# Minibinder variants against dienelactone hydrolase

The target is dienelactone hydrolase from Eurotiomycetidae.

Target sequence: MAGVSKACCSIPPVVSKGYEAKGEYKTIGGLKTYVTGPADATRAILIIYDIFGFFPQTLQGADILATADKDQKYRVYMPDLFEGEPADISWYPPTTAEHKQKLGNFFQTKAAPPGHLAKFPGILADANKEASSGSGFASWGILGFCWGGKVANLALGKDTAFKAGAQAHPAMLDPEDAKNVTVPIALLASKDEDPAAVKGYEANLKVAKHVDTYPTQIHGWMAARANLEDPEVKKEYERGYHAVLDFFHQHL

Starting binder: RNKKGLSDEQMDYYEFRMMMLFNYYAVEGRLDELDELFNKFVEATGNKEIAREILDMNLEIARKQ

All structures and effects here are computed predictions, not experimental measurements.

## Asn58 to Lys

True or false: the binder's Asn58 to Lys mutant and its parent, the starting design, are predicted to bind about equally? False; the mutant fares far worse. Asn58, in binder helix 3, makes a backbone hydrogen bond with target Gln108. With lysine no reliable pose emerges, so a poor fit for the longer, charged chain is only an inference.

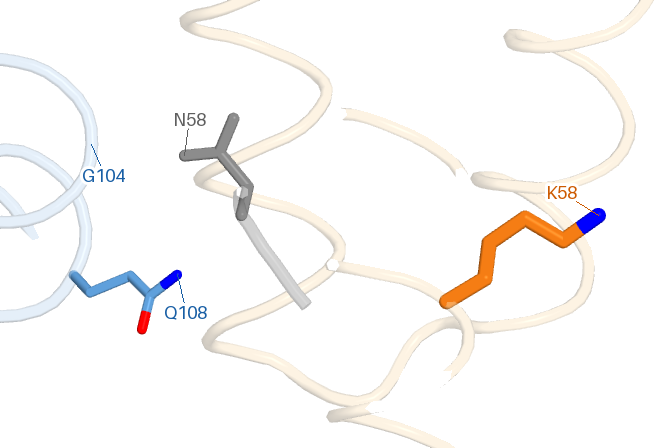
Asn58 to Lys, laid onto the parent's pose, with the old side chain gray, the new orange, and target Gly104 and Gln108 blue. Here and below, any dashes link polar atoms that lie close in one sampled model; the text counts only contacts that most of the models share.

## Tyr14 to Ile, Ile61 to Pro

Do these replacements favour or disfavour predicted complex formation? They disfavour it. Position 14 has no steady contact either way. Ile61 rests against target Gln101, Gly104, Asn105 and Gln108, whereas proline only grazes the glutamines. Binder Ala62 also loses its backbone hydrogen bond to Gln108, possibly because proline distorts the helix.

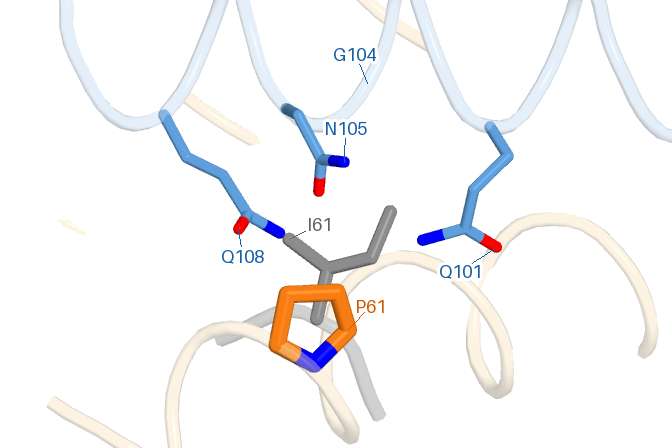
Ile61 to Pro beside target Gln101, Gly104, Asn105 and Gln108.

## Arg1 to Ala, Glu15 to Met, Glu28 to Asp

Is this mutant expected to bind worse than the parent? Yes, worse. Met15 trades a salt bridge with target Lys100 for packing against Pro94. Binder positions 24 and 28 lose touch with target Pro114, while position 1 stays unengaged. The lost charge pair is a plausible cause, though not isolated.

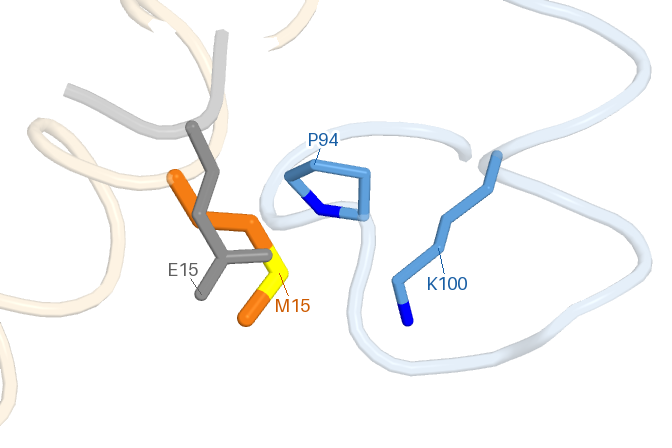
Glu15 to Met beside target Pro94 and Lys100.

## Glu9 to Gln, Phe16 to Ala

Is this pair bad news for predicted binding? Yes, it suffers greatly. Phe16 nestles among target Ile51, Tyr92, Pro94 and Phe107; alanine reaches only Tyr92 and Pro94. Gln9 removes a like charge near target Asp192 but loses contact with Ile218. Lost hydrophobic packing probably outweighs any electrostatic relief.

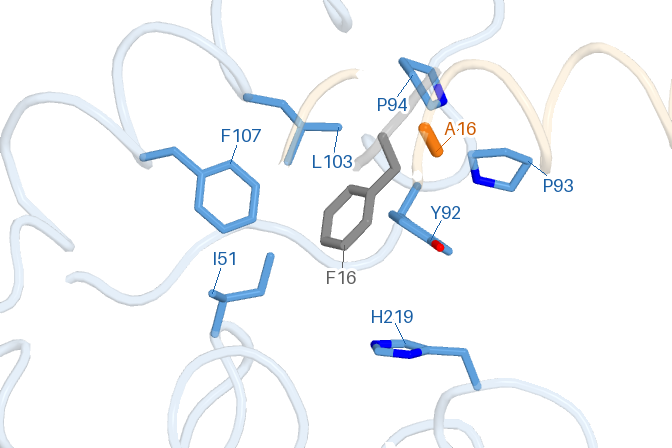
Phe16 to Ala among target Ile51, Tyr92, Pro94 and Phe107.

## Tyr13 to Phe

True or false: Tyr13 to Phe leaves modelled binding about the same? False; it is far worse. Tyr13 lies against target Asp192 and His219. Only a hydroxyl is removed, yet the mutant cannot be placed with confidence. The contacts do not explain so large an effect.

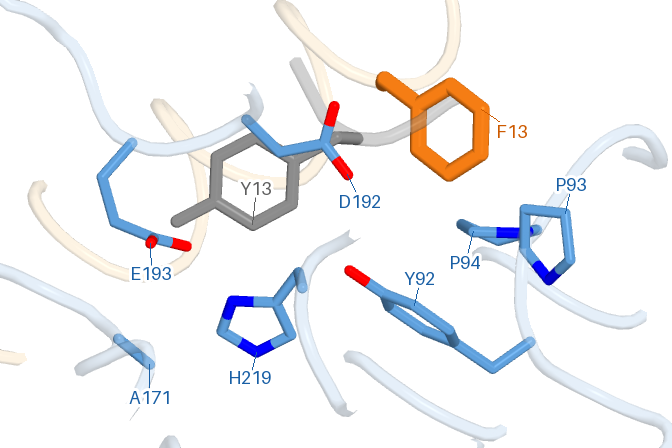
Tyr13 to Phe near target Tyr92, Asp192 and His219.

## Leu21 to Glu

Does Leu21 to Glu favour or disfavour the modelled complex? It favours it, and this mutant becomes the parent. Both side chains touch target Met172. Elsewhere, binder Arg17 and Lys40 gain salt bridges to target Asp194, while some packing against target Pro94, Pro114 and Trp147 disappears. Glutamate may help indirectly, by positioning those positive side chains.

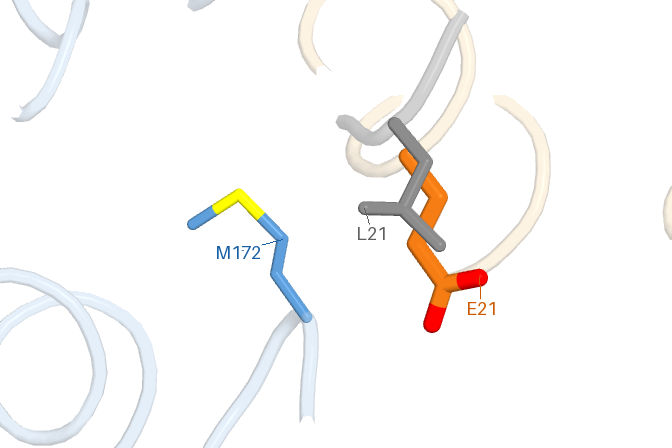
Leu21 to Glu beside target Met172.

## Phe16 to Ile

Is the Phe16 to Ile mutant predicted to bind worse than the parent? Yes, far worse. Like alanine, isoleucine keeps target Tyr92 and Pro94 but misses Ile51 and Phe107. Hydrophobicity alone seems insufficient here without the ring's reach.

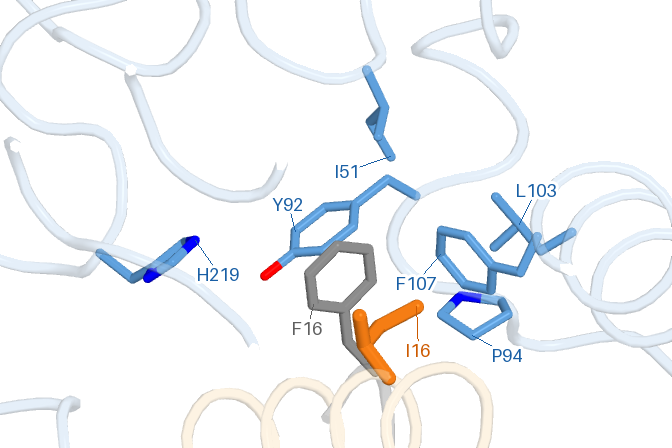
Phe16 to Ile among target Ile51, Tyr92, Pro94 and Phe107.

## Arg30 to Lys

Does Arg30 to Lys spell trouble for computed binding? No, it is about neutral, and the parent stays. Arg30, in a binder loop, forms a salt bridge with target Asp174 that lysine fails to keep. The bridges to target Asp194 also vanish, suggesting that none of these pairs is indispensable.

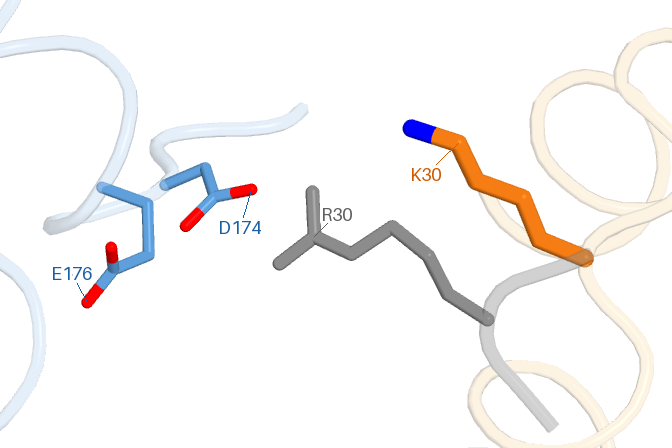
Arg30 to Lys near target Asp174 and Glu176.

## Asp12 to Leu, Arg17 to His, Tyr24 to His

True or false: this mutant roughly matches the parent in predicted binding? False; it is far worse, and the pose shifts. Leu12 still touches target Pro93, but His17 swaps the bridge to target Asp194 for contacts with Met172. His24 meets target Pro114, giving up tyrosine's packing against Lys150 and Met172 and hydrogen bonds to Lys150 and Asp174. No single replacement can be blamed.

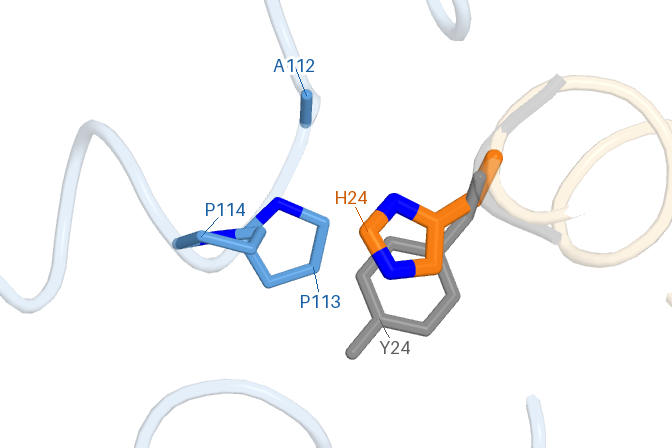
Tyr24 to His, with the parent laid onto the new pose, near target Ala112, Pro113 and Pro114.

## Tyr13 to Arg, Met57 to Lys

Is computed complex formation favoured or disfavoured by this pair? Strongly disfavoured, with no dependable pose. In the parent, Tyr13 touches target Asp192 and hydrogen-bonds to His219, while Met57 leans on target Lys100 and Gln101. Lys57 might repel Lys100, but its effect cannot be separated from that of Arg13.

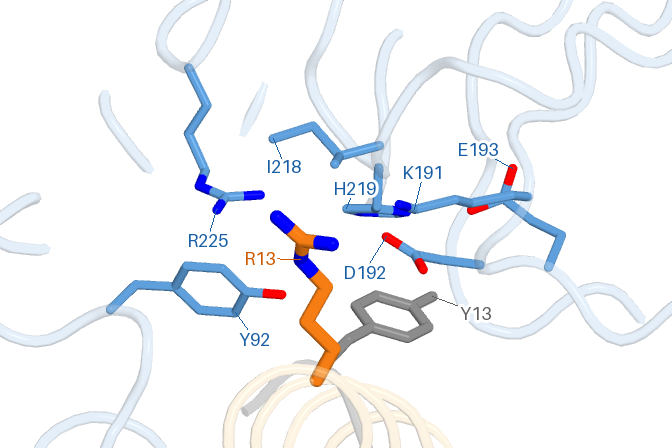
Tyr13 to Arg near target Tyr92, Asp192 and His219.

## Glu15 to Gly, Met20 to Ile, Glu21 to Val

Is modelled binding worse for this mutant? Yes, far worse, and its placement is uncertain. The replacements affect the salt bridge to target Lys100 and packing against Phe107, Ala171 and Met172. Glycine and two beta-branched residues may also destabilise binder helix 1.

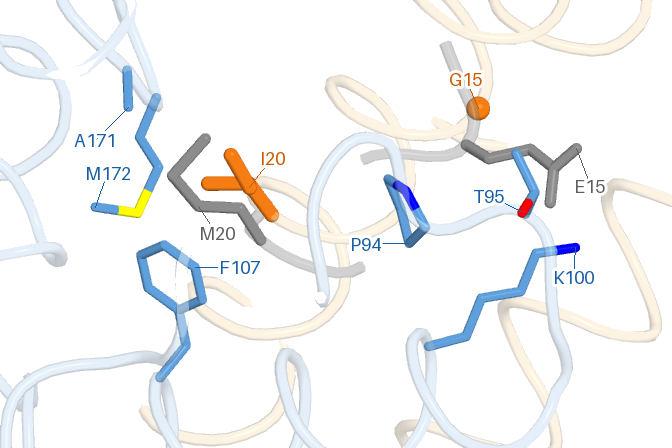
Met20 to Ile and Glu15 to Gly near target Lys100, Phe107, Ala171 and Met172.

## Met19 to Val, Ala26 to Ile

Are these replacements bad news for predicted binding? No, binding improves, and this mutant becomes the parent. Val19 keeps target Lys100 and Phe107 and adds Leu103, while Ile26 newly brushes Gln108. Binder Glu15, Val27 and Glu28 gain packing too. Helix 1 may sit more snugly, through either replacement or both.

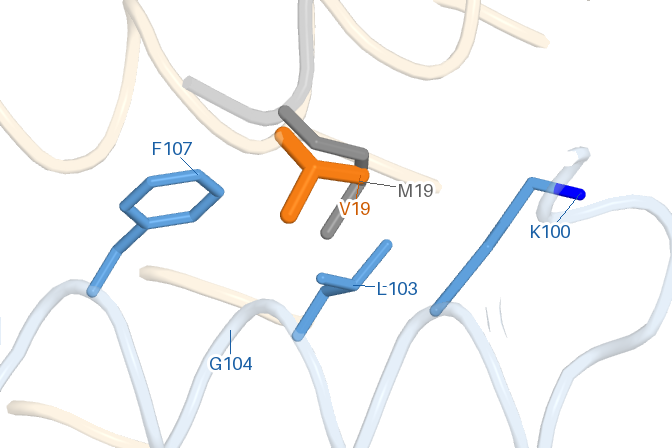
Met19 to Val beside target Lys100, Leu103 and Phe107.

## Asp12 to Gln, Asn58 to Arg

True or false: this mutant and the parent are expected to bind about equally? False; the mutant is worse. Gln12 adds contact with target Thr95, and Arg58 hydrogen-bonds to target Asn105, Gln108 and the Gly104 backbone. However, binder Val19, Asn23 and Ile61 each lose an interaction, so the bulky arginine may crowd its neighbours.

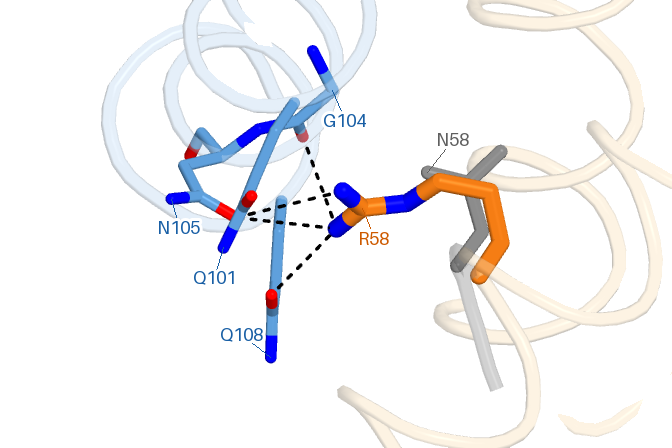
Asn58 to Arg beside target Gly104, Asn105 and Gln108.

## Glu28 to Val

Does Glu28 to Val favour or disfavour the predicted complex? Neither, so the parent stays. Both side chains rest on target Pro114, and binder Val27 gains contact with target Ala112. Charge at position 28 appears to matter little.

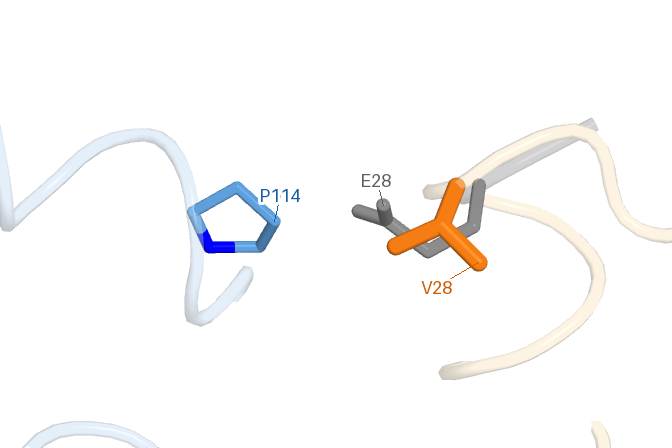
Glu28 to Val beside target Pro114.

## Met20 to Glu, Asn23 to Ala, Tyr24 to Phe

Is this mutant computed to bind worse than the parent? No, it is better and becomes the parent. Glu20 keeps target Phe107 and Met172 but loses Ala171. Phe24 preserves the ring's packing against target Pro113, Lys150 and Met172. Ala23 gives up a hydrogen bond to target Gln108, and binder Asn58 gains one. Alanine may free Gln108 for that partner, but the gain belongs to the replacements as a group.

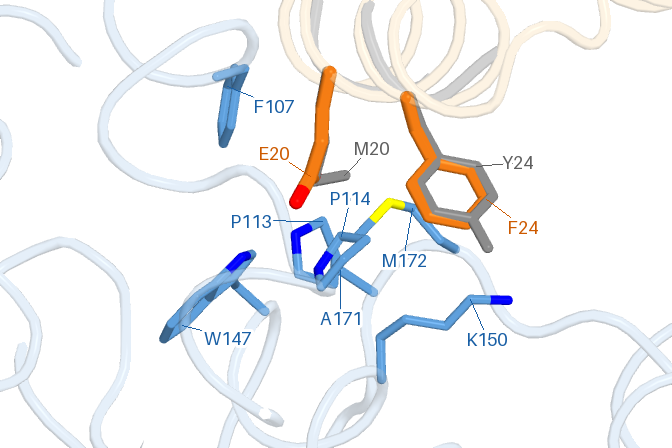
Tyr24 to Phe and Met20 to Glu near target Phe107, Pro113, Lys150 and Met172.

## Val27 to Asn

Is Val27 to Asn bad news for modelled binding? No, it makes little difference, and the parent stays. Valine touches target Gln108 and Ala112. Asparagine loses Ala112 but hydrogen-bonds to the target backbone at Phe107 and Gln108, perhaps just repaying the cost of shedding water.

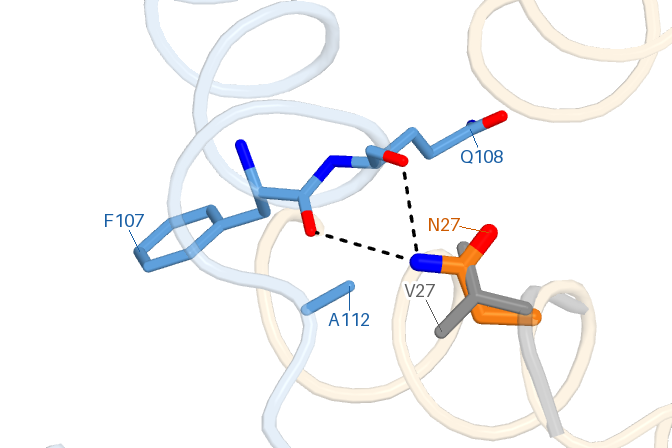
Val27 to Asn beside target Phe107, Gln108 and Ala112.

## Tyr13 to Leu, Val19 to Leu

True or false: this mutant and the parent are predicted to bind about equally? True, and the parent stays. Leu13 keeps target Asp192 but loses Tyr92 and His219, while Leu19 adds target Pro94. The effects may offset each other; either way, tyrosine is dispensable in this combination.

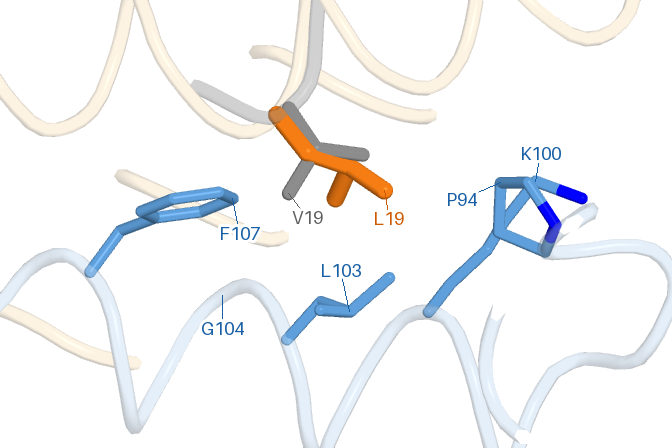
Val19 to Leu among target Pro94, Lys100, Leu103 and Phe107.

## The best design and what the predictions favour

The best design carries Met19 to Val, Met20 to Glu, Leu21 to Glu, Asn23 to Ala, Tyr24 to Phe and Ala26 to Ile. It ranks far above the start, with a confidently predicted interface.

Best binder: RNKKGLSDEQMDYYEFRMVEEFAFYIVEGRLDELDELFNKFVEATGNKEIAREILDMNLEIARKQ

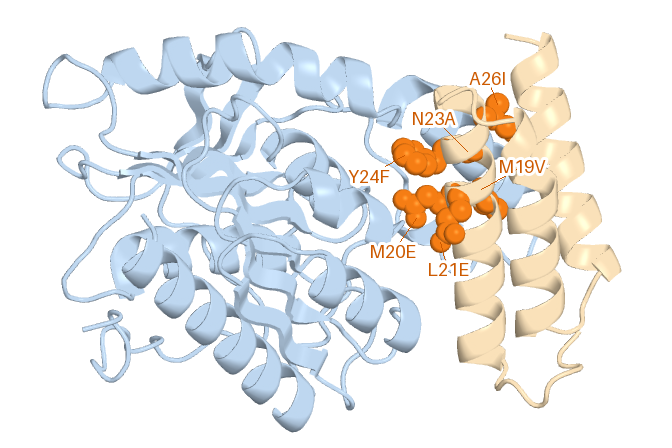
The whole final complex, with the target pale blue, the binder pale orange, and side chains that differ from the start as orange spheres.

On binder helix 1, the predictions favour phenylalanine at 16, reaching target Ile51 and Phe107, and glutamate over leucine at 21. In combination, they favour an aliphatic residue at 19, a small one at 23 and a six-membered aromatic ring at 24. Glu15, paired with target Lys100, seems worth keeping. Binder helix 3 does best with Met57, Asn58 and Ile61 along the target helix from Lys100 to Gln108.

Binder positions 27, 28 and 30 tolerate the replacements tried, while tyrosine is the safest choice at 13. The predictions argue against shrinking Phe16 or placing a long positive side chain at 58 and, less directly, against proline or glycine within the contacting helices.